The target is a BON domain-containing protein from the Patescibacteria group, or possibly one domain of it. Its site is largely helical, with nonpolar side chains lying beside charged and polar ones.

Target sequence: MLTTANAQSLVKVIVEQQRMIIGPLAVEQANKVDGLTITVDLNEVTISGDPKKILMDLVDQYRRLFGQVSVEACKESIKKTLHQIPRQDIPDFLV

Starting design, a 91-residue minibinder: SEVAKQAAIEKLDGYLIVATRLKEKAFEIQDANGTKEIERLIAEVEDIIDKIPRLVIKLRKGILTVEEVYEKIEEYGFEESLEELYKKIMN

In silico complex, binder last:
């Protein structure tokens, strides 16, 4: 199962990459995800609930507002981090 | 230069913020009283929202230069379009 710690790392990387593309909206929109809180400096990520669902909801938040290009950016941003997480713990929608 | 690239990205970010607020407001209007006009306005806003992240990505990847991004901003008319859409959606 995906651990909260691994999910927090993925969230930070995804939001950081989104911020490079959509600016301040990246953090703002991430904080609209139920069970997810992230500071503007990205240094503190709090996950309350199922980490896999929260990651899914985060990607869906970006996709709903900004389209498929944001989903592709999410997948690209995590490639460098994925080698540190067992494949069975990586949600399929991120591969 | 990196300063010029960052300035262009910040300009695009500003347009995206406005467009996103307009989309959110237009959805509120559609939910309350959906009309053909509000559907058309949403489509116009979504077109802008689609173009802006693509320009940022191309600039960061070096596919477009800073000058080419500013030419696209002028060609697409983001400032003028967003001003007109703001009047139609927020009033």
């Amino acid at each position: 199962m995906l651990t909260t710690a691994n999910a927090q790392s993925l969230v930070k990387v995804i939001v950081e990459q989104q911020r490079m593309i959509i600016g301040p909206l990246a953090v703002e929109q991430a904080n609209k995800v139920d069970g997810l809180t992230i500071t503007v400096d990205l240094n503190e990520v709090t996950i309350s609930g199922d980490p896999k669902k929260i990651l899914m909801d985060l990607v869906d938040q970006y996709r709903r507002l900004f389209g498929q290009v944001s989903v592709e950016a999410c997948k690209e941003s995590i490639k460098k981090t994925l080698h540190q997480i067992p494949r069975q713990d990586i949600p399929d929608f991120l591969v | 230069s990196e300063v010029a690239k960052q300035a262009a990205i910040e300009k695009l970010d500003g347009y995206l913020i406005v467009a996103t607020r307009l989309k959110e407001k237009a959805f509120e209007i559609q939910d309350a009283n959906g009309t053909k006009e509000i559907e058309r306005l949403i489509a116009e806003v979504e077109d802008i929202i689609d173009k802006i992240p693509r320009l940022v990505i191309k600039l960061r990847k070096g596919i477009l230069t800073v000058e080419e991004v500013y030419e696209k901003i002028e060609e697409y008319g983001f400032e003028e379009s967003l001003e007109e859409l703001y009047k139609k959606i927020m009033n």

Every structure and outcome here is a computed prediction, and none is a laboratory measurement. Each trial makes one substitution in the baseline, the best design so far.

## Trial 1: R60E

Q: Is R60E a predicted gain, loss or wash?

A: A loss. In binder helix 2, R60 rests against target M20 and hydrogen-bonds to its backbone. Glutamate cannot donate such a bond, which may explain the result, but the variant cannot be placed reliably on the target. R60 stays.

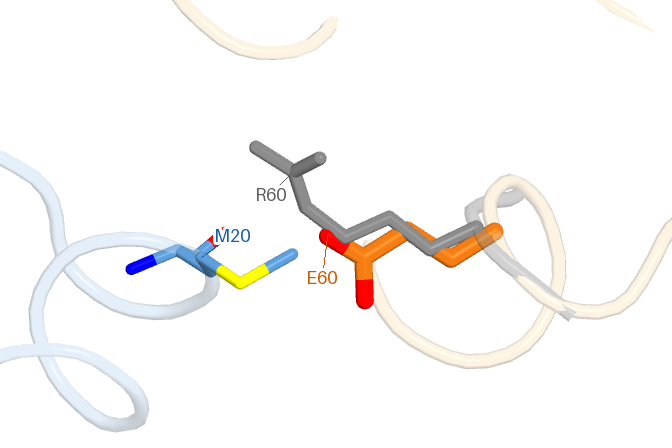
R60E overlaid on the earlier design's pose near target M20, with the old side chain gray, the new one orange and target residues blue. These views use one predicted model apiece and draw its polar contacts as dashes; the text counts only contacts that most of the models share.

## Trial 2: R21L

Q: Does R21L damage predicted binding?

A: It does; predicted binding suffers. R21, in binder helix 1, forms a salt bridge with target E28. Uncharged leucine cannot replace that pairing, a likely cost, although the variant's pose is uncertain. The baseline is unchanged.

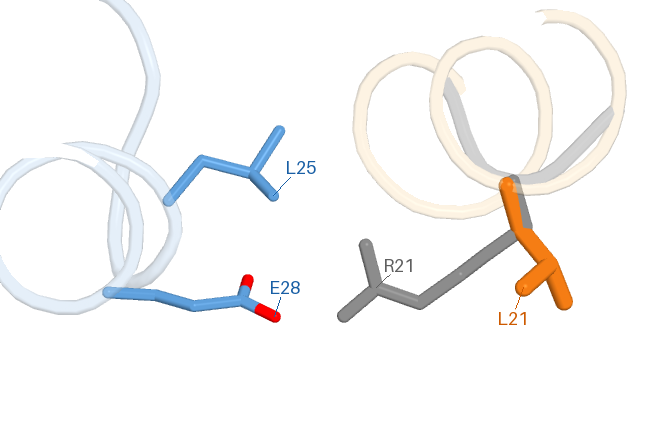
R21L overlaid on the earlier design's pose, with target L25 and E28.

## Trial 3: T20V

Q: Would T20V be expected to give a better binder?

A: Yes, a better one. In helix 1, threonine touches target L25, while valine reaches F66 too. Exchanging a hydroxyl for a methyl probably suits these nonpolar neighbors. Elsewhere, binder D13 gains contact with target I22 and a hydrogen bond to the G23 backbone. Binder K23 loses its bond to the target L65 backbone, and binder E24 approaches the like-charged target E28. V20 joins the baseline.

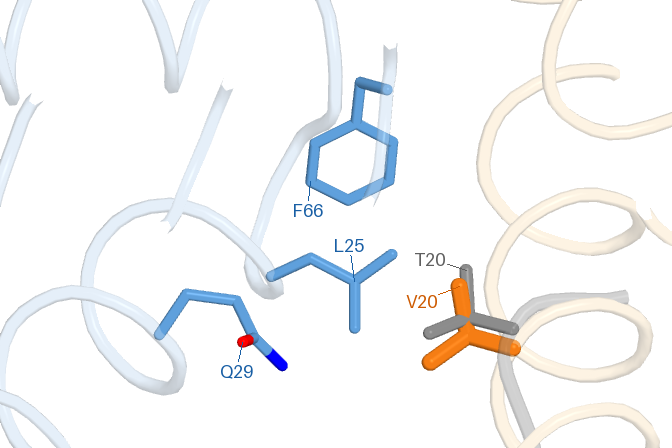
T20V with target L25, Q29 and F66.

## Trial 4: D13F

Q: Does modelled binding rise after D13F?

A: Yes, it rises sharply in the prediction. This helix 1 position gives up its hydrogen bond to target G23 and now lies against I21, I22 and G23. An aromatic ring plausibly covers this nonpolar stretch better than a charged carboxylate. Binder K23 also gains hydrogen bonds to the backbone of target R64 and L65, and leans on L65. F13 is carried forward.

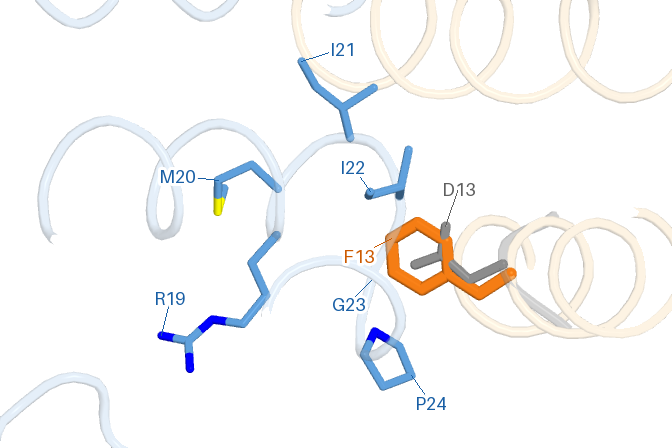
D13F with the target stretch from R19 to P24.

## Trial 5: K23I

Q: A quick check on K23I: predicted gain, loss or wash?

A: A large loss. From helix 1, K23 touches target L65 and bonds to the backbone of R64 and L65. Isoleucine has neither lysine's reach nor its amino group, so losing this anchor is a likely cause, though no dependable pose emerges. The baseline keeps K23.

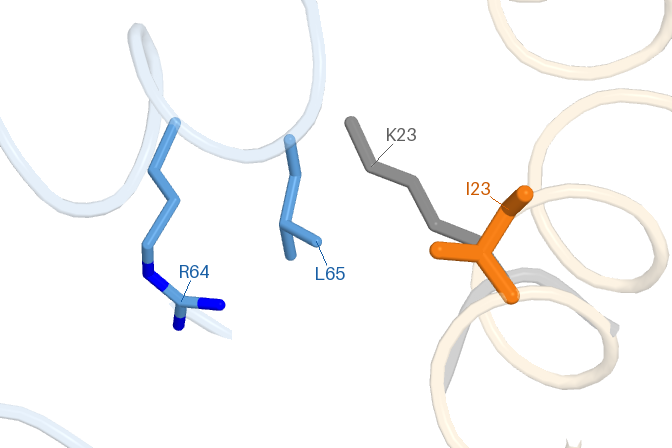
K23I overlaid on the earlier design's pose, with target R64 and L65.

## Trial 6: R54H

Q: Is R54H expected to harm binding?

A: No; predicted binding is about the same. In helix 2, arginine only grazes target V69, whereas histidine settles against it. Binder V20 and I49 gain contact with target L65, and binder P53 with target F66. However, binder K23 loses its backbone hydrogen bonds, and binder E24 its bond to target Q29. These changes may offset each other. R54 stays.

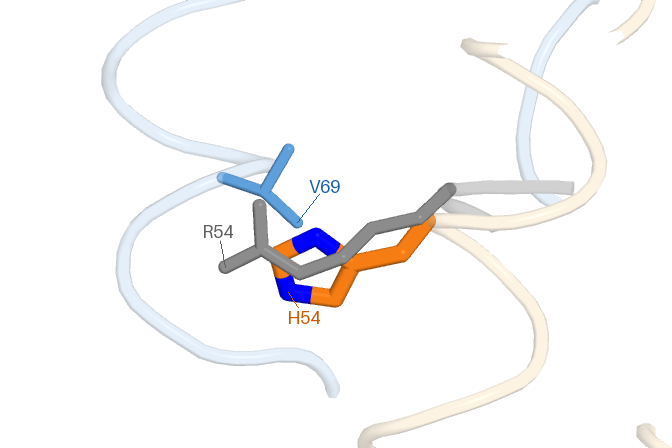
R54H beside target V69.

## Trial 7: F13M

Q: Would ordering F13M give a better predicted binder?

A: No, a worse one. Methionine touches the same target residues, I21, I22 and G23, while binder I17 and P53 gain contact with target P24 and F66, respectively. Binder K23 and E24 lose hydrogen bonds, but they do so harmlessly with R54H, so the contacts alone do not explain the drop. A rigid, flat ring may fit better than a flexible chain. F13 stays.

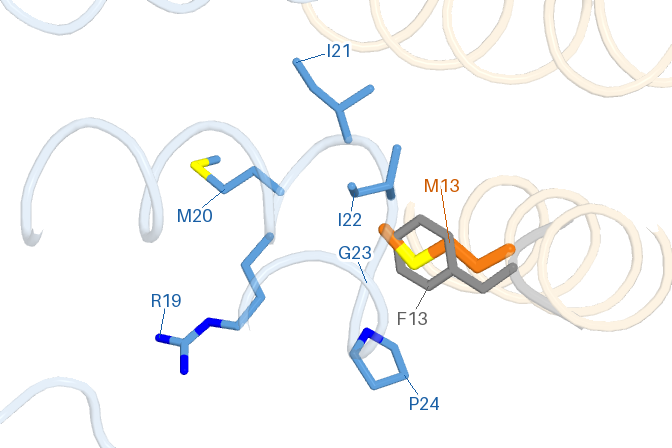
F13M with the target stretch from R19 to P24.

## Trial 8: V20N

Q: Does computed binding rise with V20N?

A: No, it is predicted to fall steeply. Asparagine still touches target L25 and F66, but burying a polar amide there is probably costly. Binder R21 also loses its salt bridge to target E28, and binder K23 its packing and hydrogen bond with target L65. The baseline retains V20.

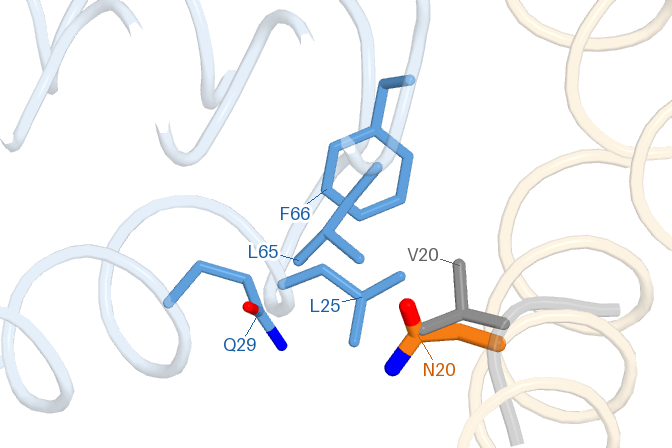
V20N with target L25, Q29, L65 and F66.

## Trial 9: P53I

Q: Does P53I come out as a gain, loss or wash?

A: A predicted gain. In helix 2, proline touches target I21 and I22. Isoleucine leaves I21 but spans I22, F66 and V69, and binder F27 gains contact with target R64. The larger branched side chain likely fills this nonpolar patch better, and removing proline may also steady the helix. I53 enters the baseline.

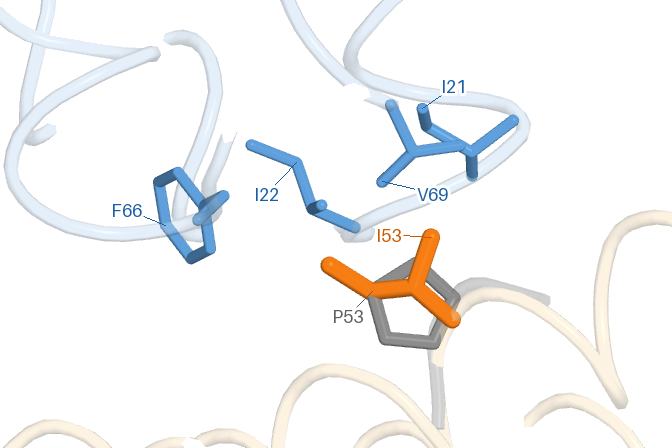
P53I with target I21, I22, F66 and V69.

## Trial 10: I53A

Q: Does I53A damage modelled binding?

A: It does; modelled binding weakens. Where isoleucine nestles against target I22, F66 and V69, alanine only brushes I21 and V69. Since alanine favors helices, the result suggests that this position needs nonpolar bulk beyond good helix geometry. I53 stays.

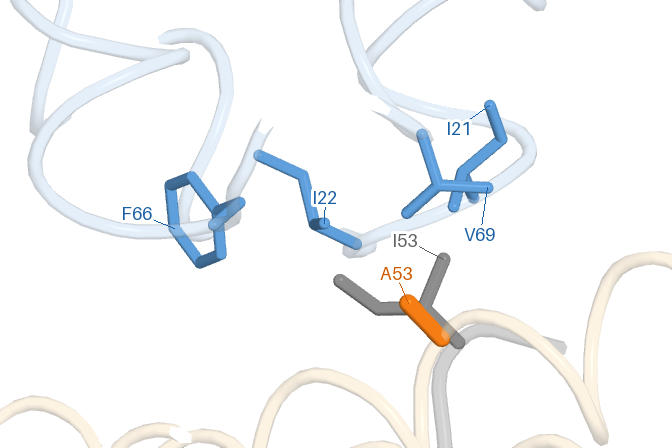
I53A with target I21, I22, F66 and V69.

## Trial 11: G34P

Q: Would G34P be expected to improve on the baseline?

A: No, it gives a roughly equivalent predicted binder. Position 34 lies in a binder loop, where neither glycine nor the more rigid proline makes lasting contact with the target. The substitution is not kept.

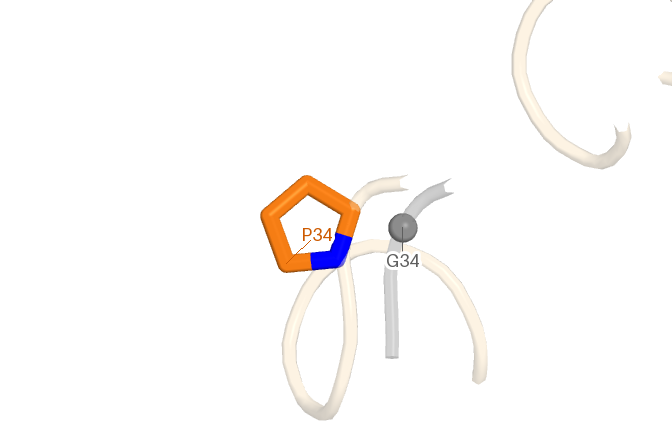
G34P, with no target residue near enough to draw.

## Trial 12: E44I

Q: Does predicted binding rise after E44I?

A: No, it stays essentially flat. This helix 2 position does not consistently touch the target with either residue, so the added nonpolar surface presumably has nothing to bind. E44 remains.

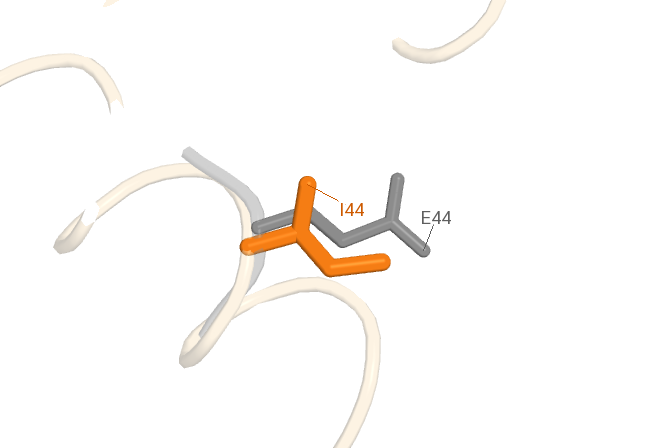
E44I, with no target residue within drawing range.

## Trial 13: V20W

Q: What is the prediction for V20W: gain, loss or wash?

A: A large loss. Tryptophan keeps contact with target L25 and F66 and adds Q29 and L65. Yet binder L16 loses its packing with target F66, binder K23 its packing with target L65, and binder E24 its hydrogen bond to target Q29. The bulky ring seems to crowd its neighbors out of place. V20 stays.

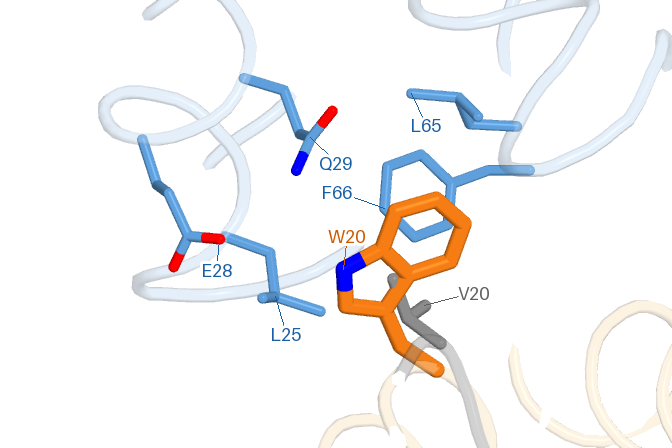
V20W with target L25, E28, Q29, L65 and F66.

## Trial 14: R21L

Q: Does R21L damage binding when made in the current baseline?

A: It does; predicted binding suffers. The salt bridge to target E28 disappears, and leucine finds no steady partner. Binder E24 is no longer close to the like-charged E28, but that relief apparently does not compensate. R21 is retained.

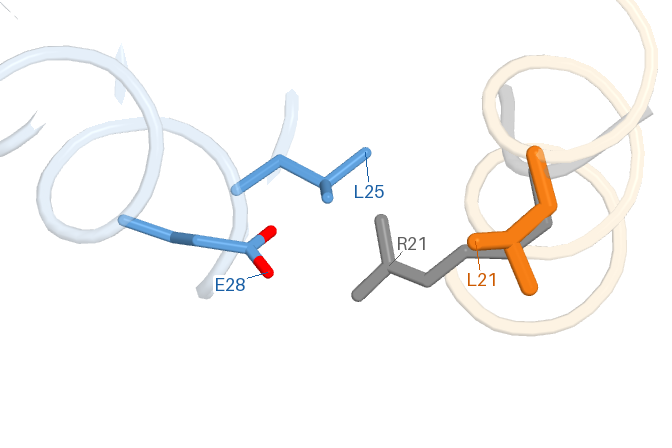
R21L with target L25 and E28.

## Trial 15: I89V

Q: Would I89V give a better predicted binder?

A: No, an about equivalent one. In helix 4, neither isoleucine nor the slightly smaller valine keeps in contact with the target, which probably explains the indifference. The baseline is unchanged.

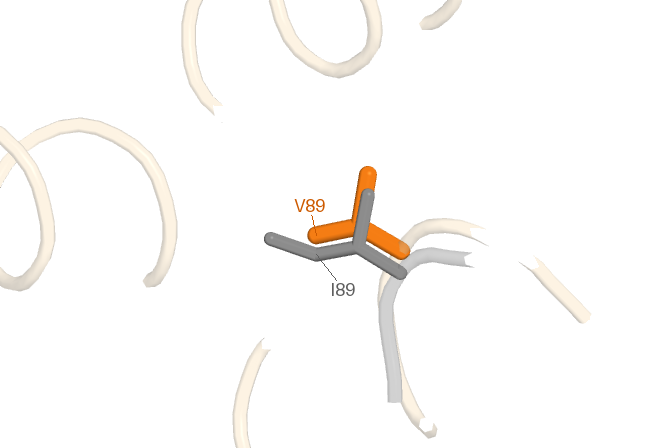
I89V, with no target residue close enough to show.

## Trial 16: E24K

Q: Does modelled binding rise after E24K?

A: No, it falls sharply in the prediction. In helix 1, E24 forms a salt bridge with target K32 and a hydrogen bond with Q29, despite sitting near E28. Lysine touches target L65 but brings a positive charge close to K32, probably turning attraction into repulsion. Binder R21 also loses its bridge to target E28, and binder F27 its contact with target R64. E24 stays.

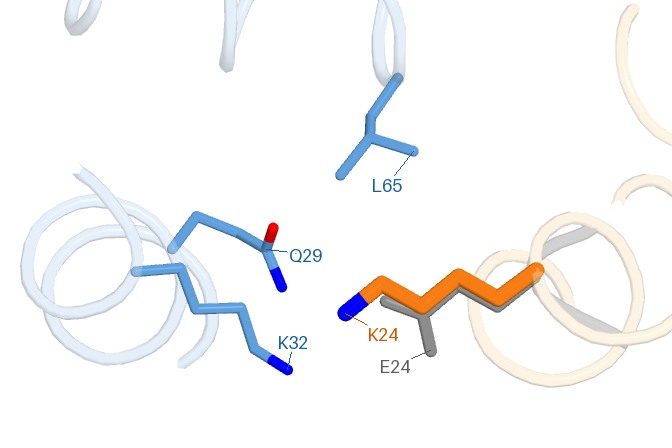
E24K with target Q29, K32 and L65.

## The resulting design

The best design carries D13F/T20V/P53I. It is predicted to be far better than the start, and its interface is modelled with confidence.

Final sequence: SEVAKQAAIEKLFGYLIVAVRLKEKAFEIQDANGTKEIERLIAEVEDIIDKIIRLVIKLRKGILTVEEVYEKIEEYGFEESLEELYKKIMN

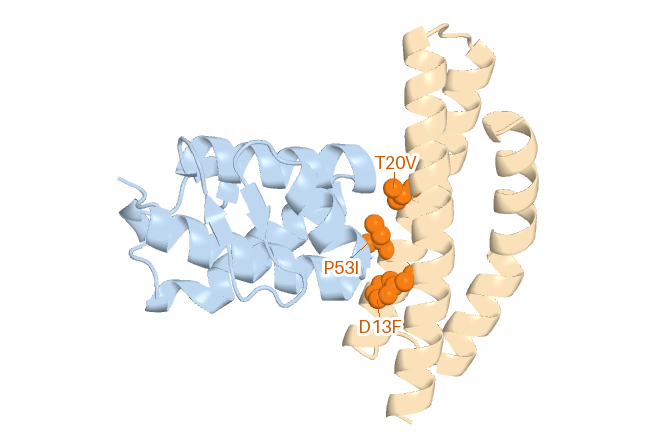
The whole final complex, with the target pale blue, the binder pale orange and the side chains changed by D13F/T20V/P53I as orange spheres.

## What this target wants

The predictions favor a closely fitted nonpolar core. On the binder, that means an aromatic ring at position 13 over target I21, I22 and G23, a compact nonpolar side chain at 20 against target L25 and F66, and a larger branched one at 53 against target I22, F66 and V69. Binder L16, I17, F27, I49, V56 and I57 complete the packing, though no substitution tests them.

Around this core, the predictions favor specific polar partners. Binder R21 and E24 complement the charges of target E28 and K32. Binder K23 and R60 supply long hydrogen-bond donors, the former reaching the target backbone at R64 and L65, the latter at M20.

The predictions disfavor removing or reversing those charges, placing a polar or oversized residue at 20, using aspartate or methionine in place of the ring at 13, and having alanine or proline at 53. The substitutions tried at binder positions 34, 44, 54 and 89, away from the interface or at its edge, make little predicted difference.